# Shaping a nanobody interface against PrtN

The target is PrtN, the pyocin activator protein of Pseudomonas, and the sequence used here may represent one domain of it.

Target sequence: MREDIEIEALASELEDDLVDRYGLMLGSNALSRELGYASHEAFRKAKQRGRIEVPLFDVPNRRGSFALSKEVATWIAKQRLSLAKLPDGMQEEAQ

The site combines an acidic helix, which also exposes hydrophobic side chains, with a helical segment and loop later in the chain. The binder is a nanobody.

Starting design: QVQLQESGGGLVQPGGSLRLSCAASGTTSIGRAAGWYRQAPGKERELVASIFRRDFTIYAESVEGRFTISRDNVKNTLYLQMNSLKPEDTAMYYCRDILSDSWGQGTQVTVSS

Modelled complex:
Amino acid sequence: MREDIEIEALASELEDDLVDRYGLMLGSNALSRELGYASHEAFRKAKQRGRIEVPLFDVPNRRGSFALSKEVATWIAKQRLSLAKLPDGMQEEAQ
Amino acid sequence: QVQLQESGGGLVQPGGSLRLSCAASGTTSIGRAAGWYRQAPGKERELVASIFRRDFTIYAESVEGRFTISRDNVKNTLYLQMNSLKPEDTAMYYCRDILSDSWGQGTQVTVSS
Repeated sequence: MREDIEIEALASELEDDLVDRYGLMLGSNALSRELGYASHEAFRKAKQRGRIEVPLFDVPNRRGSFALSKEVATWIAKQRLSLAKLPDGMQEEAQ
Repeated sequence: QVQLQESGGGLVQPGGSLRLSCAASGTTSIGRAAGWYRQAPGKERELVASIFRRDFTIYAESVEGRFTISRDNVKNTLYLQMNSLKPEDTAMYYCRDILSDSWGQGTQVTVSS
């Protein structure tokens, strides 16, 4: 599908950014920020309720959940390429 | 913040050509991920073409073979060459810096006899 190819291309750009910042994986603090949660507590509640859409895994001797930068990038790309809402340029917030 | 300005729209006969330009200013990432989108009255906005690093391009099926997206990274400008225009191409055309999710104000393309 053309949409899948576009998602993969954008995800590649975003993965480069995420790897530069965090390496190959993101821990819970970075995940809450990059997934757009208002706070780490909101992220933890979403995780407890099974609402985190990015695959999570545990790392031995480390607290909290992790996700691969590639999978976070893919999720972000899907959200960015969604056109369900008006464009930001036409849907500007009050300044 | 990125600012985008489209130009090059207008009225053209079926079968004609237009070249749209989108000038970017500010801190831009149109060299990494950028695209042209369009919205006809009463319709949802749709992708027309997108371009990624190393000039990897993606086109909507309805425009493939007729439209060509390109960019000039020195001028920070995105282009859309539109050939063999059809009435169905009539829409407001927007450029987008995909990474920053910045949009231009749009330029109208009208294909009518």

Residues are numbered sequentially along each chain, not by an antibody scheme. All structures and binding effects described here are computed, not measured in a laboratory. Each trial makes substitutions in the parent, the best design so far, and is compared with it.

## CDR1, CDR2 and the acidic helix

Trial 1 combines A33S in CDR1 with S50N in CDR2 and is predicted to weaken binding. In the parent, A33 grazes target L10 and S50 hydrogen-bonds to target E6. The variant has no reliable pose. Asparagine may be too long for the serine's place, but the two substitutions cannot be judged separately.

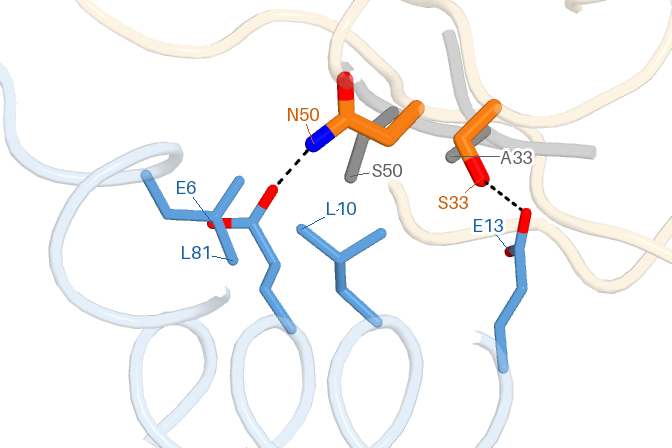
A33S and S50N near target E6, L10, E13 and L81, with old side chains in gray, new ones in orange and target residues in blue. The close-ups each come from a single predicted structure, whose polar contacts are dashed; the text counts only contacts that most of the models share.

Trial 2, F56Y in CDR2, leaves predicted binding about the same. Phenylalanine rests against target I5 and A9, whereas tyrosine keeps only A9. Binder Y37 and the backbone of binder R53 gain hydrogen bonds to target E6 and E13 respectively, perhaps offsetting the loss. The parent stays.

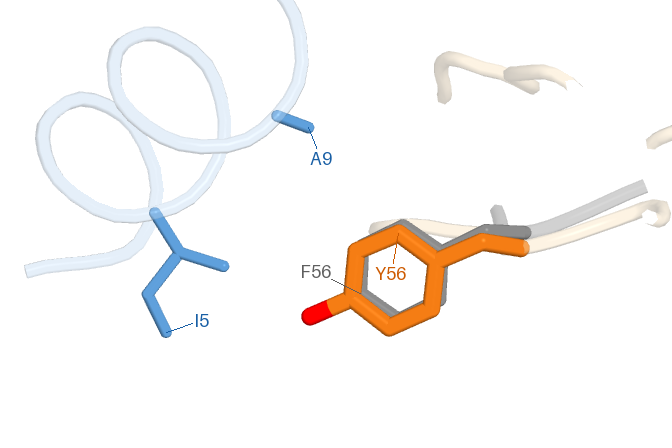
F56Y beside target I5 and A9.

Trial 3 pairs R32L in CDR1 with R96E in CDR3, and predicted binding is far weaker. Binder R32 normally forms salt bridges with target E13 and D17, which leucine cannot do. Binder R96 lies against target R80 and hydrogen-bonds to its backbone. Glutamate might seem a better neighbor for that positive charge, but it cannot donate the hydrogen bond. No dependable pose emerges, and either change could be responsible.

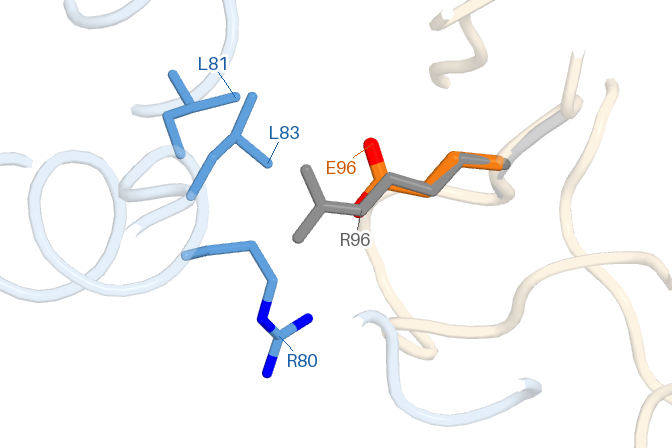
R96E near target R80, L81 and L83, with the variant laid onto the parent's pose.

In trial 4, the CDR2 substitutions S50H and R53H come out far behind in the prediction. The parent's R53 hydrogen-bonds to target S12 and forms salt bridges with target E13 and D16. Histidine is shorter and mostly uncharged, while at binder position 50 it may crowd target E6. Without a trustworthy pose, both explanations remain inferences.

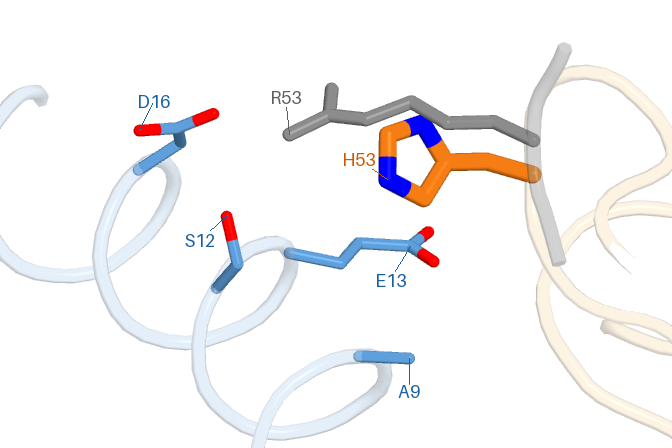
R53H near target A9, S12, E13 and D16.

## CDR3 and the surface around target R80

Trial 5, L99I, is predicted to strengthen binding. Leucine touches target L10 and L14, and its backbone hydrogen-bonds to target R80. Isoleucine keeps the L14 contact and the hydrogen bond but loses L10, so the contacts do not explain the gain. L99I is carried forward.

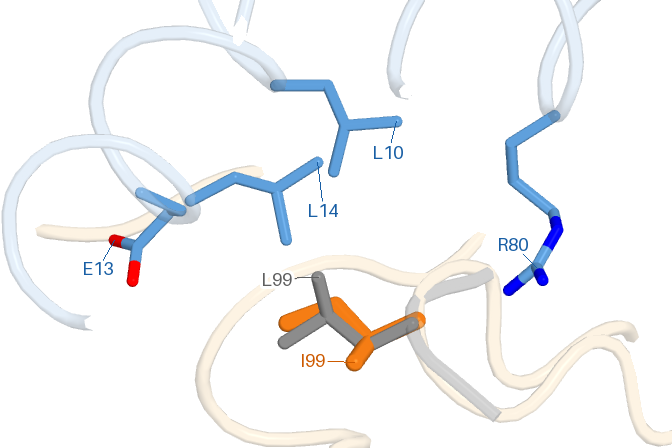
L99I among target L10, E13, L14 and R80.

In trial 6, D101S is expected to hurt. Both side chains lie against target R80, but serine lacks the negative charge that plausibly suits this spot between arginines. Binder R96 also stops leaning on R80, while binder R45 picks up a contact with target L86. The aspartate is kept.

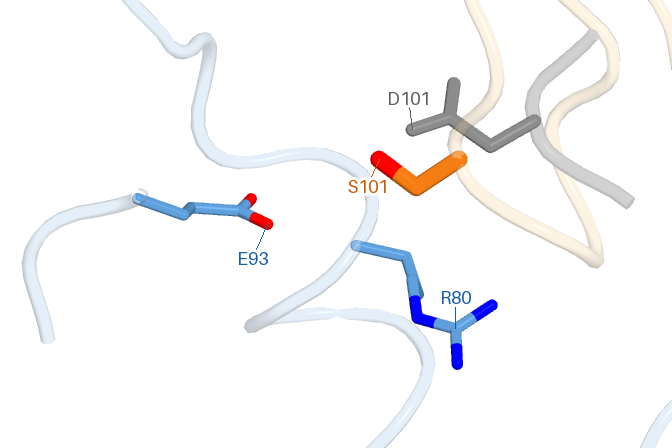
D101S with target R80 and E93.

## CDR2 and its partners across the site

Trial 7 introduces R54N and I58V, both in CDR2, and comes out ahead in the prediction. Neither residue at position 54 makes a lasting target contact. At 58, the smaller valine keeps target E6 but gives up I5, and binder L47 now meets E6. Binder R32 loses its hydrogen bond to the target E13 backbone, and binder R96 loses its packing against target R80. These shifts offer no clear reason for the gain, and neither substitution can take sole credit. Both enter the parent.

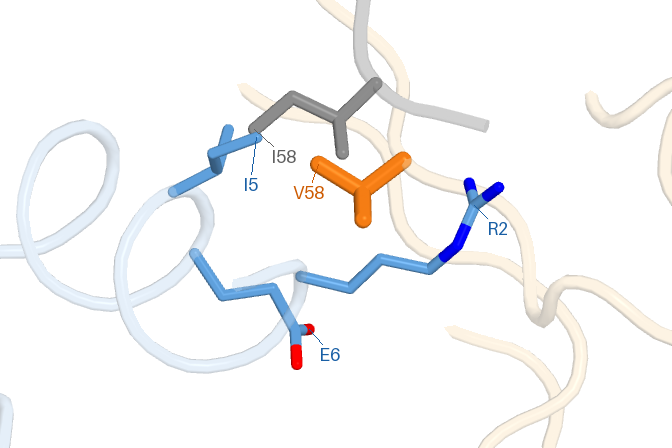
I58V near target R2, I5 and E6.

Trial 8, Y59R in CDR2, is predicted to be harmless but no improvement. This position hydrogen-bonds to target R2 through its backbone, which probably explains why such different side chains serve equally well. Binder R32 regains its bond to the target E13 backbone, but the parent is unchanged.

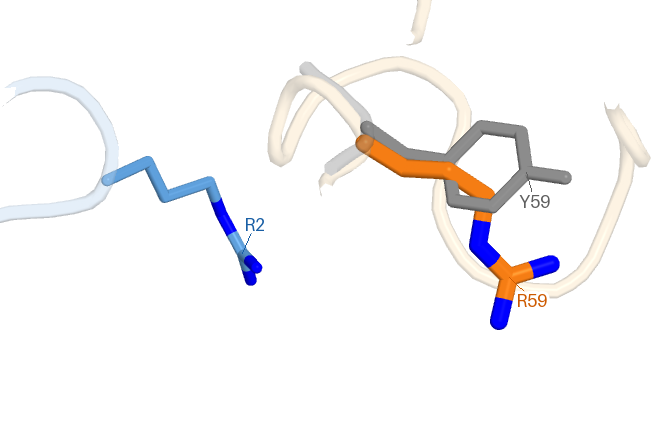
Y59R beside target R2.

Trial 9 combines R53K with the reversion I99L, and predicted binding is weaker. Lysine keeps the salt bridge to target D16 and one hydrogen bond to target S12, but loses the bridge to E13 and the bond to the S12 backbone. Arginine's broad guanidinium group may be better at engaging several partners at once. Leucine at 99 adds a contact with target L10, and its share in the outcome is unknown.

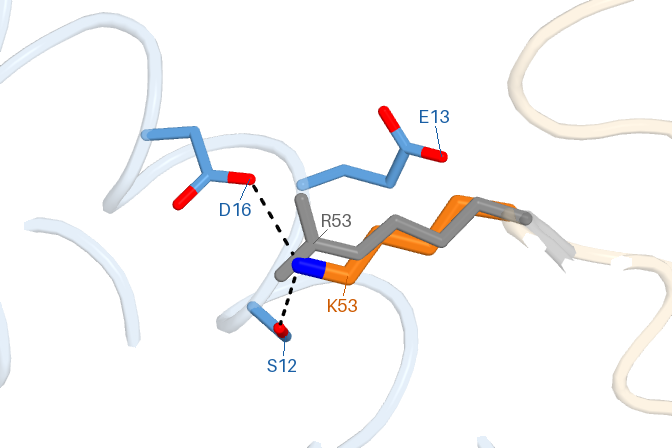
R53K facing target S12, E13 and D16.

In trial 10, V58F and R96N together are predicted to be very harmful. A phenyl ring may not fit where valine meets target E6, and asparagine may be too short to reach the target R80 backbone as arginine does. The variant cannot be placed with confidence, so the cause stays open.

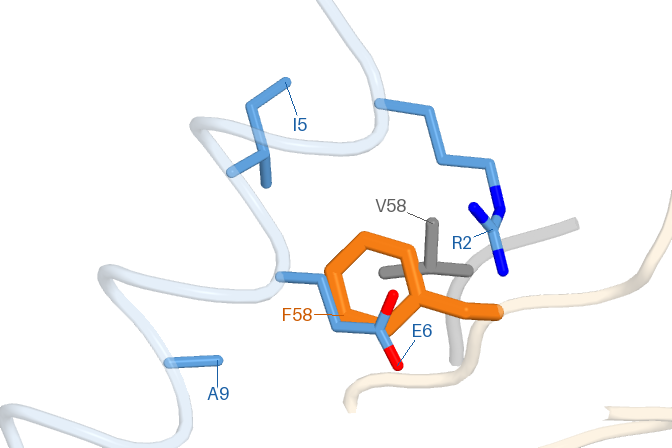
V58F near target R2, I5, E6 and A9.

Trial 11, R53Y alone, is predicted to weaken binding. Tyrosine still lies against target E13, but the salt bridges to E13 and D16 and all contact with S12 disappear. Binder R32 also loses its packing against E13. This single substitution suggests that the acidic patch needs charge and hydrogen bonding from position 53, beyond mere bulk.

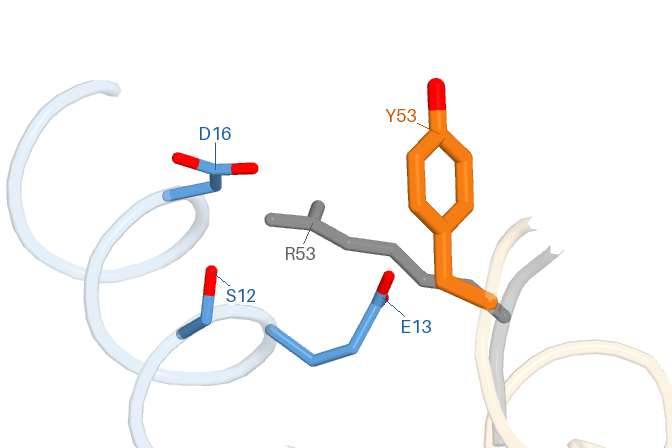
R53Y facing target S12, E13 and D16.

Trial 12, S50P with R96Q, falls far behind in the prediction and yields no credible pose. Proline cannot make the serine's hydrogen bond to target E6 and may distort the binder's strand. Glutamine can donate hydrogen bonds but lacks arginine's reach toward the target R80 backbone. Again, the two effects cannot be separated.

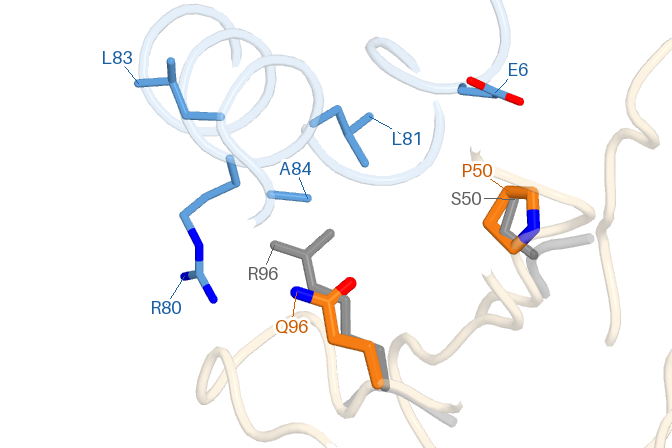
S50P and R96Q with target E6, R80, L81, L83 and A84.

## The hydrophobic center and its rim

Trial 13 joins I30S in CDR1 to I99L, with little change in predicted binding. Position 30 has no regular target partner in either form. Leucine at 99 touches target L10 and L14 and keeps the backbone bond to target R80. The backbones of binder A33 and R53 gain hydrogen bonds to target E13, while R53 loses its E13 salt bridge and binder I98 loses target L10. The parent stays, although isoleucine's advantage at 99 appears to depend on context.

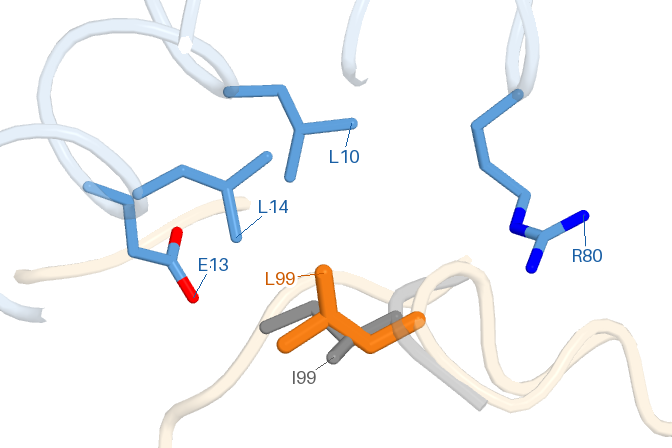
I99L among target L10, E13, L14 and R80.

In trial 14, S100A in CDR3 is predicted to be neutral. Both residues only brush target R80, so the hydroxyl probably contributes little. Binder R32 and R96 recover their lost contacts with target E13 and R80, but the substitution is not adopted.

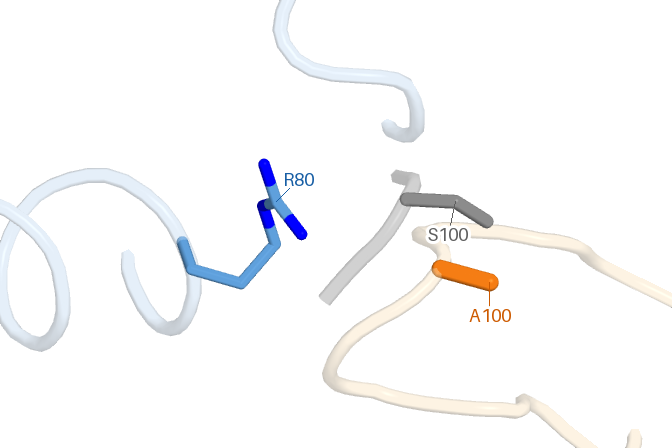
S100A beside target R80.

Trial 15 makes F56V and T57I in CDR2, a pair expected to help. Valine only skims target I5 and A9, where the ring sat firmly, and position 57 stays clear of the target. Binder V58 now reaches target I5, binder I99 meets target L10, and binder R32 regains its bond to the target E13 backbone, while binder L47 leaves target E6. Removing the ring may let the surfaces settle together, though isoleucine could also favor the local strand conformation. Both substitutions are carried forward.

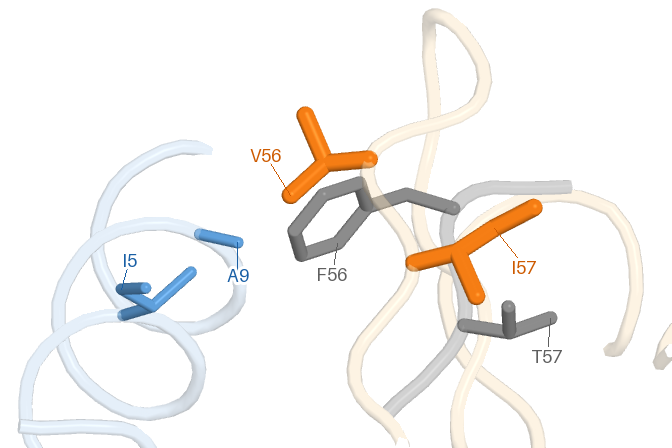
F56V and T57I near target I5 and A9.

Trial 16, R32A with F52Y in CDR2, is predicted to be harmful. Alanine hardly reaches target E13 and forfeits the salt bridges to E13 and D17. Tyrosine preserves the ring's contacts with target E6, A9 and L10 and adds a hydrogen bond to E6. Binder V56 moves against target A9, but binder R53 trades its E13 salt bridge for a backbone hydrogen bond, and binder I98 loses target L81. The missing arginine is the likelier cause, although neither substitution is tested alone.

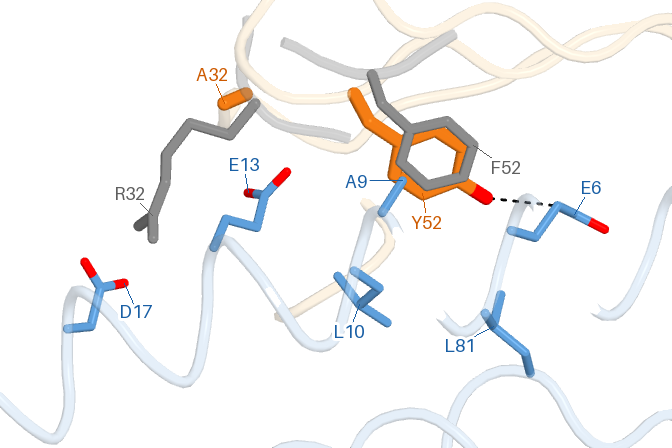
R32A and F52Y with target E6, A9, L10, E13, D17 and L81.

## The whole interface

The best design comes from trial 15 and carries R54N, F56V, T57I, I58V and L99I. Its predicted binding is far stronger than that of the starting design, and its modelled interface is moderately confident.

Final design: QVQLQESGGGLVQPGGSLRLSCAASGTTSIGRAAGWYRQAPGKERELVASIFRNDVIVYAESVEGRFTISRDNVKNTLYLQMNSLKPEDTAMYYCRDIISDSWGQGTQVTVSS

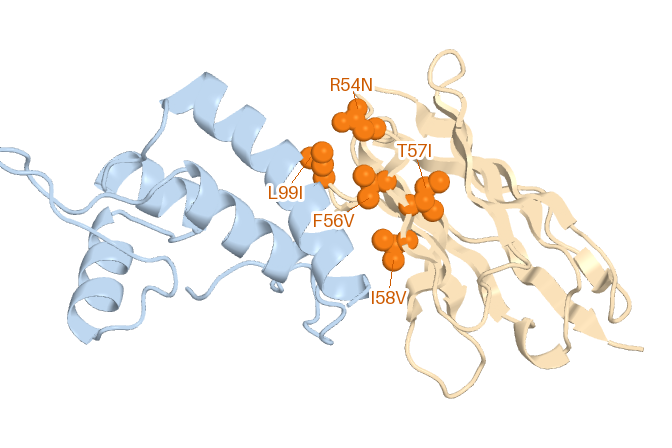
The final complex, with the target in pale blue, the binder in pale orange and the side chains that differ from the start as orange spheres.

The predictions favor arginines at binder positions 32 and 53, facing the acidic patch around target E13 and D17. They favor a hydrophobic center, with binder F52 over target A9 and L10, binder I98 against target L10 and L81, and isoleucine or perhaps leucine at 99. The backbones of binder 98 and 99 hold target R80, supported by binder R96 and D101, while binder Y37 covers target L83. At the other end, binder S50 hydrogen-bonds to target E6, binder E64 pairs with target R2, and compact valines at 56 and 58 are favored alongside their partner substitutions. Positions 59 and 100 tolerate the changes tried.

The predictions argue against giving up the charge at binder position 53 or 101, and probably at 32. They also discourage replacing binder S50 or R96, or placing a ring at 58, although that evidence comes entirely from paired substitutions.